Client: The target is UPF0738 protein AMD01_00695, from Bacillaceae.

Target sequence: MQKRIEVKKSHSDQDTVYLTSELFDGEITQASATGQMITDSDHVSFIYLVDINDQFTYVSLTKEVWPHLKEVLTHNKNVKLTINDTEIELPGVKEELSYLVENIEGNANYGDDMVNEVERVFLDKEEQ

Starting binder: MSEIKRVEVDEVGPDILVIIYKEDGSRLAIPFNIGENREKAEKLVEKFMEKIKKALEEEDPELAQKVLEEFMRDYEELKEEEKRLRQ

Here is the predicted structure of the unmutated complex.
């Protein structure tokens, strides 16, 4: 069963969005980004798939960081993730996130909460 | 080139993640973001799982590699079809 850690903290500068995850349980001996994202509609989040200590970890990008993720799409920013004291680059966020947003728009398969929040934040659509 | 050891499918909400484990310890994850093409994605995954399990049971690494390559082509075609439909 894949581990799941949440990202609720972010900030950005001109070129980069910085994401900080909750603490990963245990020591990190290696971490690498896969460049792949999926949805986690049950938690109203996006998962970035990271390989930590030779196991896939689901890094959940929660709603708290979505405004900064939008900056990746609108301003073509790079993305960095800090897990404990390890910082890695997250390639492919613009491409993967754009694809997921397009898939989710108006798509009831993802559930009302996920669709409404994605449309509100990423597509500037009217709430409710 | 490392041979395929086993394959798993994990479901996260409406999405499917196919995880391919290789003998050298490496892993390949293939996500299917199931939107309006859910039926096509499920069929593609079912076809792959049937073929890859048979190839692994027969201990035929050349067939397993051919099955994986066919799956990757079909996956890329599905992604391109979804991209065109949204435009």
């Amino acid at each position: 069963m894949q581990k799941r850690i949440e990202v609720k903290k972010s900030h950005s500068d001109q070129d980069t969005v910085y994401l900080t995850s909750e603490l990963f349980d245990g020591e990190i001996t290696q971490a690498s980004a896969t460049g792949q994202m999926i949805t986690d509609s049950d938690h109203v989040s996006f998962i970035y798939l990271v390989d930590i200590n030779d196991q896939f970890t689901y890094v959940s990008l929660t709603k708290e960081v979505w405004p900064h993720l939008k900056e990746v799409l609108t301003h073509n920013k790079n993305v960095k993730l800090t897990i404990n004291d390890t910082e890695i680059e997250l390639p492919g966020v613009k491409e993967e996130l754009s694809y997921l947003v397009e898939n989710i728009e108006g798509n009831a398969n993802y559930g009302d909460d996920m669709v409404n929040e994605v449309e509100r934040v990423f597509l500037d659509k009217e709430e409710q | 080139m490392s041979e395929i050891k086993r394959v798993e499918v994990d479901e996260v909400g409406p999405d499917i993640l196919v995880i391919i484990y290789k003998e050298d310890g490496s892993r390949l994850a293939i996500p299917f973001n199931i939107g309006e093409n859910r039926e096509k994605a499920e069929k593609l995954v079912e076809k792959f799982m049937e073929k890859i399990k048979k190839a692994l049971e027969e201990e035929d690494p050349e067939l397993a590699q051919k099955v994986l390559e066919e799956f990757m082509r079909d996956y890329e075609e599905l992604k391109e079809e979804e991209k065109r439909l949204r435009q």

Consultant: All structures and outcomes here are computed, with none measured in the lab.

Client: What does A29R do? The binder's A29 lies against target F56, and its backbone hydrogen-bonds to target Q36.

Consultant: Predicted binding is weaker than for the start, and no reliable pose emerges. Arginine may be too bulky for this strand position.

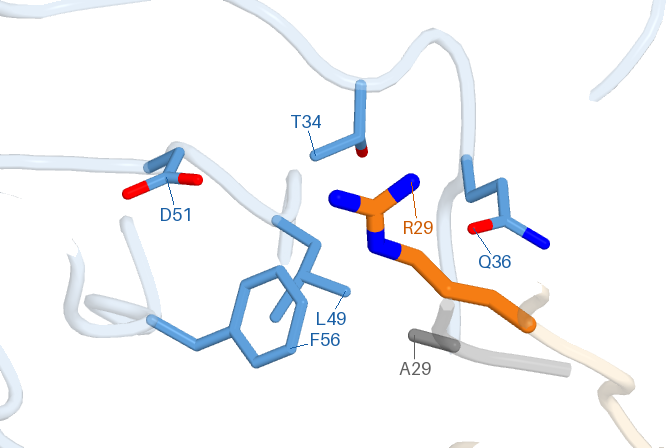
A29R near target Q36 and F56, with the old side chain gray, the new one orange and target residues blue. These views use one predicted model apiece and draw its polar contacts as dashes; the text follows the consensus of the predictions, so the two can differ.

Client: And L17A+E82D? Binder L17 touches target L49 and Y58, while the binder's helical E82 hydrogen-bonds to target Y99.

Consultant: The pair weakens predicted binding and leaves the binder's placement uncertain. Trimming leucine plausibly removes hydrophobic packing, though neither change is tested alone.

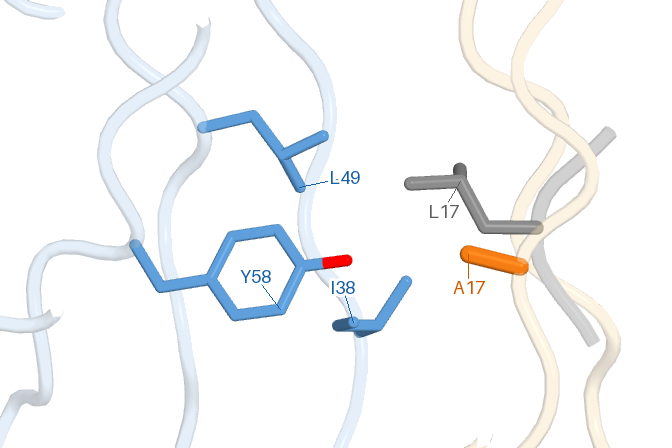
L17A beside target I38, L49 and Y58.

Client: What about D15R+P31I? The binder's loop residue D15 hydrogen-bonds to target T39, and its P31 rests on target Q36.

Consultant: Binding is predicted to be weaker, again without a dependable pose. Arginine cannot accept hydrogen bonds as aspartate does, which could matter, but P31I may also contribute.

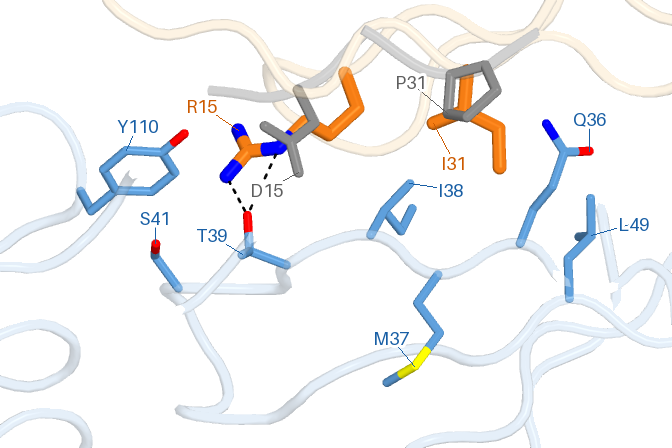
D15R+P31I with target Q36, I38 and T39.

Client: Binder G35, in a loop, makes a backbone hydrogen bond to target N109. How does G35V fare?

Consultant: Predicted binding is about the same, so the start remains the running best. Valine exchanges that bond for contact with target Y110, and binder R86 reaches target N103, perhaps an even trade.

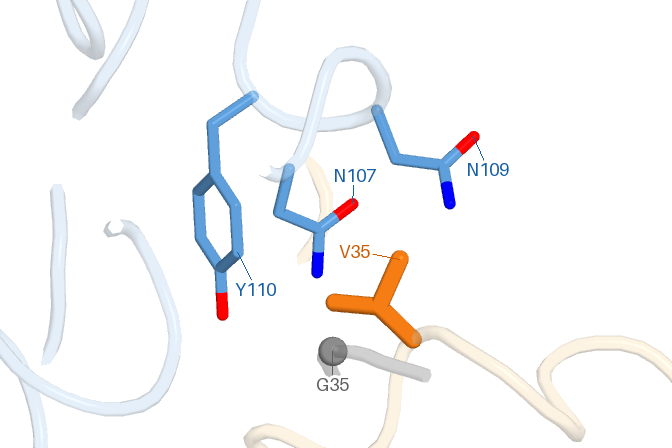
G35V near target N107, N109 and Y110.

Client: What happens with N33D+E82D? Binder N33 touches target Y99 and L100, with a backbone bond to target N103; binder E82 bonds to that same Y99.

Consultant: There is little difference in predicted binding. Binder D33 meets target Y110 instead, and D82 has no lasting partner, suggesting that the glutamate's bond is dispensable.

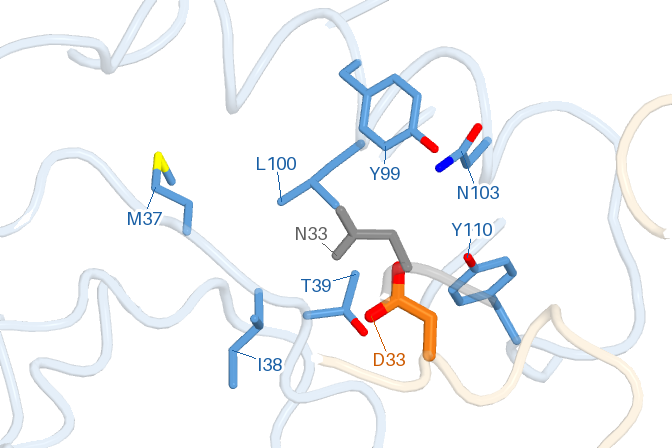
N33D among target Y99, L100, N103 and Y110.

Client: And N33S, replacing that asparagine alone?

Consultant: Predicted binding holds level. Serine keeps the backbone bond to target N103 but loses the packing, possibly offset by binder K83 and R86 settling against target Y99 and N103.

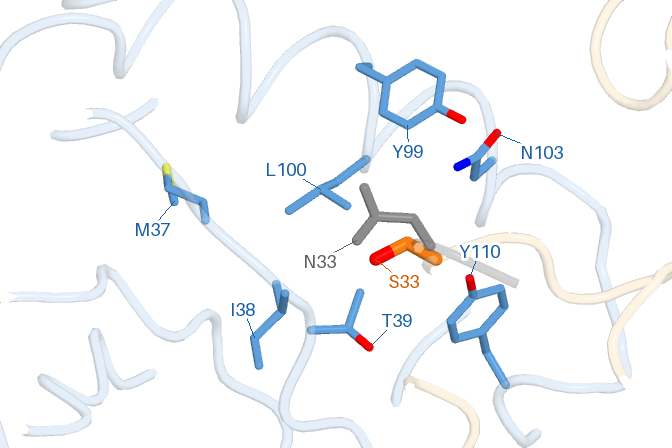
N33S with target Y99, L100 and N103.

Client: How about N33R+I34F? Beside N33, binder I34 has a backbone hydrogen bond to target Y110.

Consultant: Predicted binding is stronger, and this candidate becomes the running best. R33 keeps the asparagine's contacts and adds, on the target, a salt bridge to E96, a hydrogen bond to the M37 backbone and packing against I38. F34 only grazes target Y99 and Y110. The contacts point toward arginine, but this pair alone cannot assign credit.

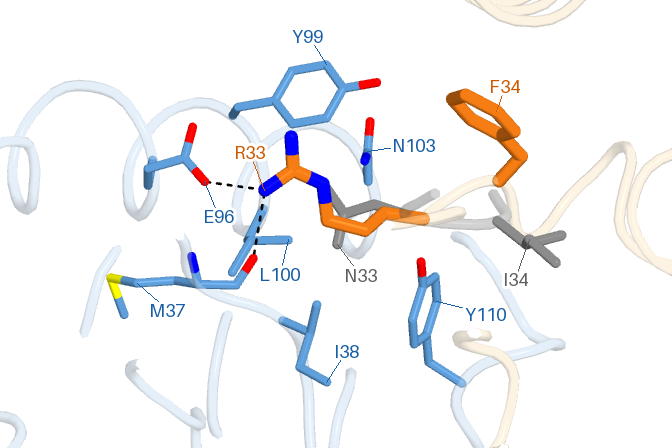
N33R+I34F with target M37, I38, E96, Y99 and Y110.

Client: What if that arginine, paired with target E96, changes through R33L?

Consultant: That gives weaker predicted binding than the running best. Leucine touches target Y99, L100 and N103 but loses the links to E96 and M37. Hydrophobic packing apparently cannot replace arginine's reach and charged tip.

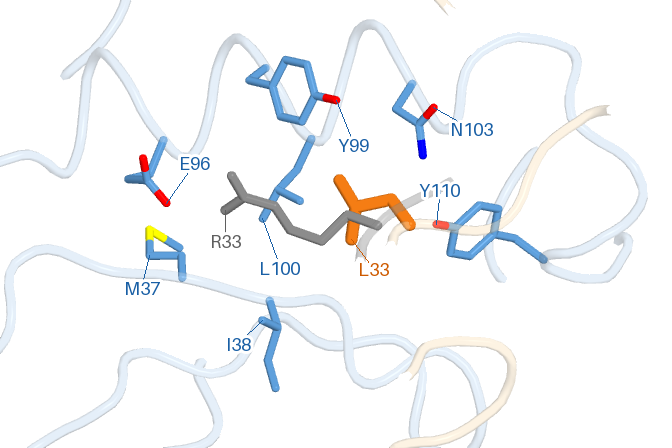
R33L near target M37, E96, Y99 and L100.

Client: What comes of E8H+R27I, both on strands? Binder E8 brushes target Q2, while R27 forms salt bridges with target D51 and D54 and lies against F56.

Consultant: Predicted binding is far weaker, with no trustworthy pose. Removing a positive charge from that acidic patch is the likely cause, although histidine's share is unknown.

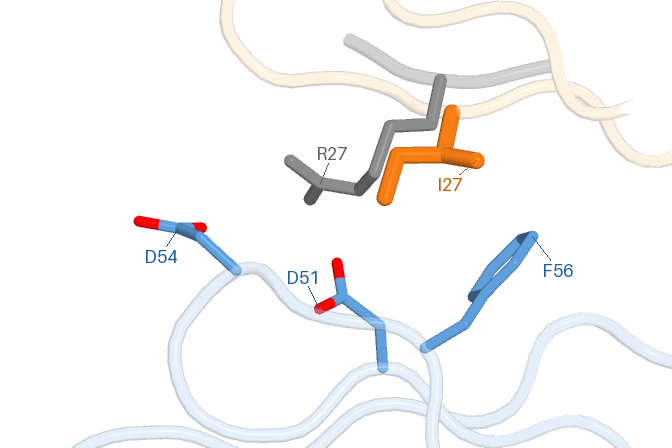
R27I beside target D51, D54 and F56.

Client: In the running best, binder E82 has no consistent target contact. What does E82F do?

Consultant: It leaves predicted binding essentially unchanged. The ring meets target N103 while binder R86 loses its hydrogen bond there, so the effects may cancel.

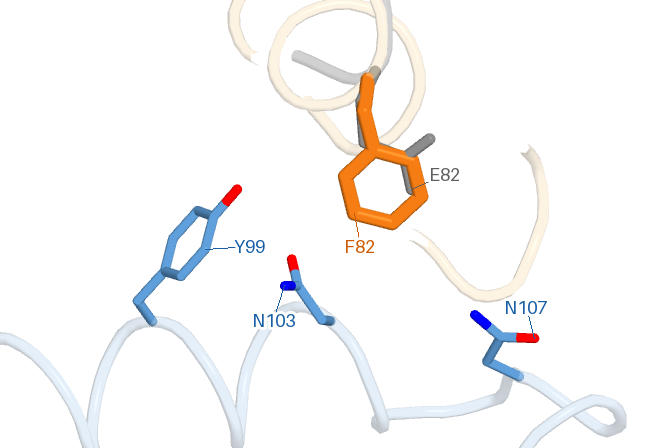
E82F near target Y99, N103 and N107.

Client: And Q65E, on the same binder helix and also without a target partner?

Consultant: Predicted binding stays much as it was. Glutamate finds no partner either, presumably being too far from the interface.

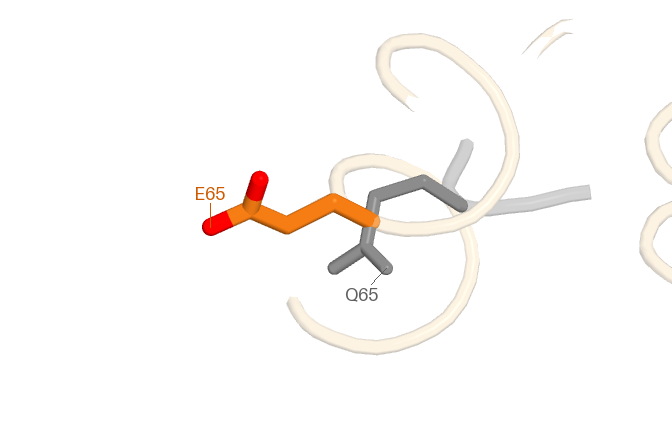
Q65E, with no target residue close enough to draw.

Client: Binder F34 skims target Y99 and Y110. How does F34L compare?

Consultant: The two are about equal in predicted binding, so F34 stays. Leucine makes only glancing contact with target Y99. The ring seems unnecessary, which supports R33 as the source of the earlier gain.

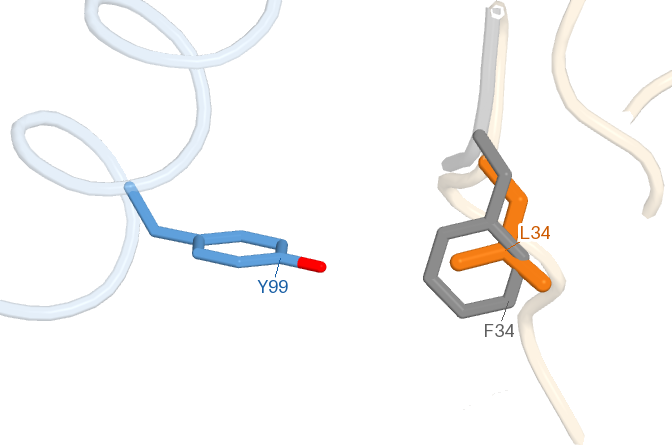
F34L beside target Y99.

Client: What about G35A? The binder's glycine still has its backbone bond to target N109.

Consultant: Predicted binding is far stronger, making this the running best. Alanine gives up that bond and nestles against target N103, while binder R33 gains a backbone bond to target Y99. A methyl group may fill a small space and steady the loop. Valine may have been too large to help, but it was tried before N33R+I34F, so the comparison is imperfect.

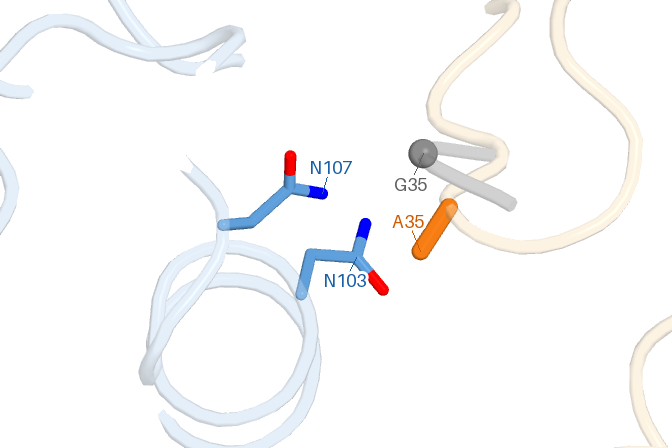
G35A near target N103 and N107, with the old binder laid onto the new pose.

Client: How does D15N+E82R do? Binder D15 now hydrogen-bonds to target Y110 and to both the side chain and backbone of T39; E82 lightly touches target Y99 and N103.

Consultant: This candidate has far weaker predicted binding. N15 retains only the bond to the target's T39 backbone. R82 bonds to target N103, while binder A35 leaves that residue and R33 loses its new backbone bond. Either the missing carboxylate or the disturbed loop could be responsible.

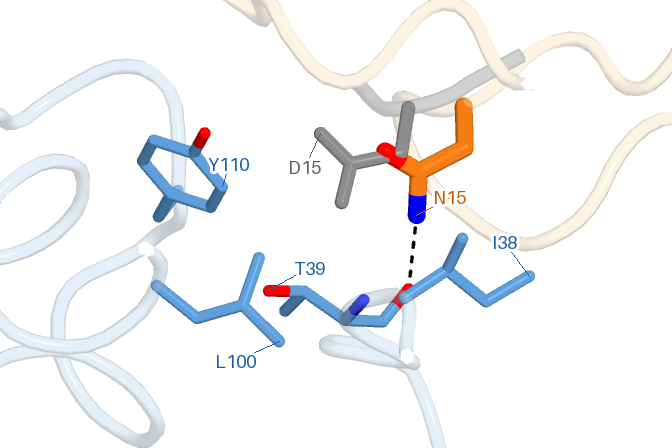
D15N with target I38, T39 and Y110.

Client: And D10E+V12I? Binder D10 hydrogen-bonds to target Y58, and V12 sits against target I38 and D40.

Consultant: Binding comes out far weaker in the prediction. E10 keeps its bond and I12 adds contact with target I47 and Y58, but binder D15 loses its bond to the target's T39 side chain. The larger residues may nudge the loop out of place, though their effects cannot be separated.

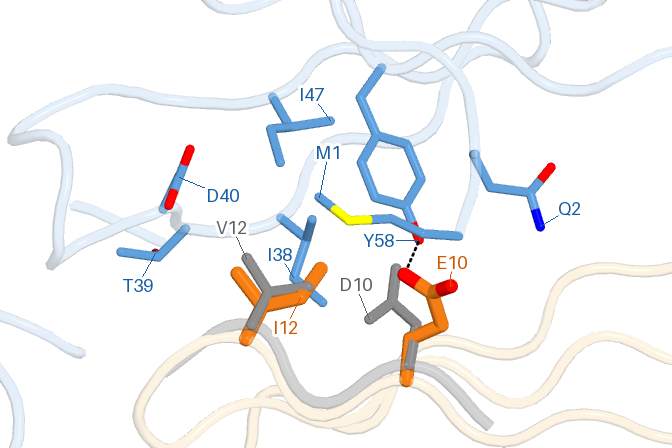
D10E+V12I among target I38, T39, D40, I47 and Y58.

Client: Binder E8 now hydrogen-bonds to target Q2. What does E8Y bring?

Consultant: Stronger predicted binding, and the change is kept. Tyrosine itself scarcely meets target Q2, so its own contacts do not explain the gain. Elsewhere, binder V12 forms a backbone-to-backbone bond with target S41, binder D10 and D15 gain contact with target M1 and I38, and binder L17 leaves target L49. A subtle repositioning may be the reason.

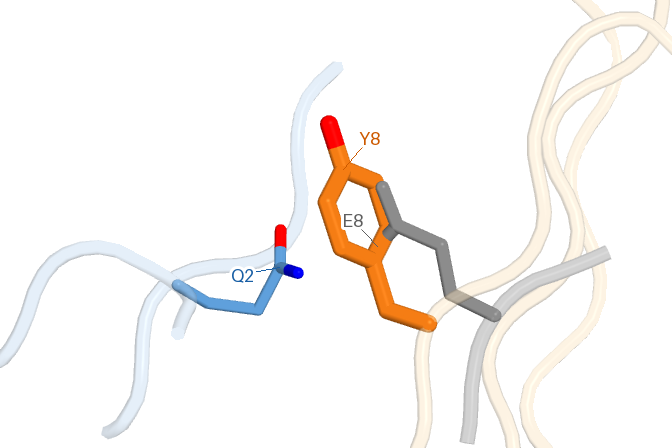
E8Y beside target Q2.

Client: Which design is best overall?

Consultant: The one carrying E8Y+N33R+I34F+G35A. Its predicted binding is far stronger than the start's, and its interface is modelled with confidence.

Final binder: MSEIKRVYVDEVGPDILVIIYKEDGSRLAIPFRFAENREKAEKLVEKFMEKIKKALEEEDPELAQKVLEEFMRDYEELKEEEKRLRQ

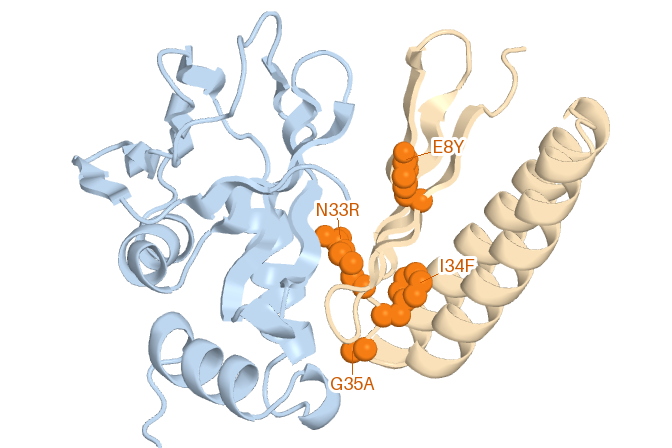
The final complex, with the target pale blue, the binder pale orange and side chains that differ from the start as orange spheres.

Client: What does this target want from a binder?

Consultant: The predictions favor arginine at binder position 33, reaching target E96 and the M37 backbone, together with a small alanine at 35 against target N103. Tyrosine at 8 also helps, perhaps indirectly.

Paired changes suggest, less firmly, keeping the binder's positive R27 by target D51 and D54, its acidic D15 by target T39 and Y110, its hydrophobic L17 by target I38 and Y58, and its compact D10 and V12. Binder positions 34, 65 and 82 look more tolerant, although arginine at 82 remains suspect.

The predictions argue against arginine in place of the small A29, leucine in place of R33, and probably removing the charge at 15 or 27. They also disfavor enlarging 10 and 12 together, where added packing comes with the loss of an existing hydrogen bond.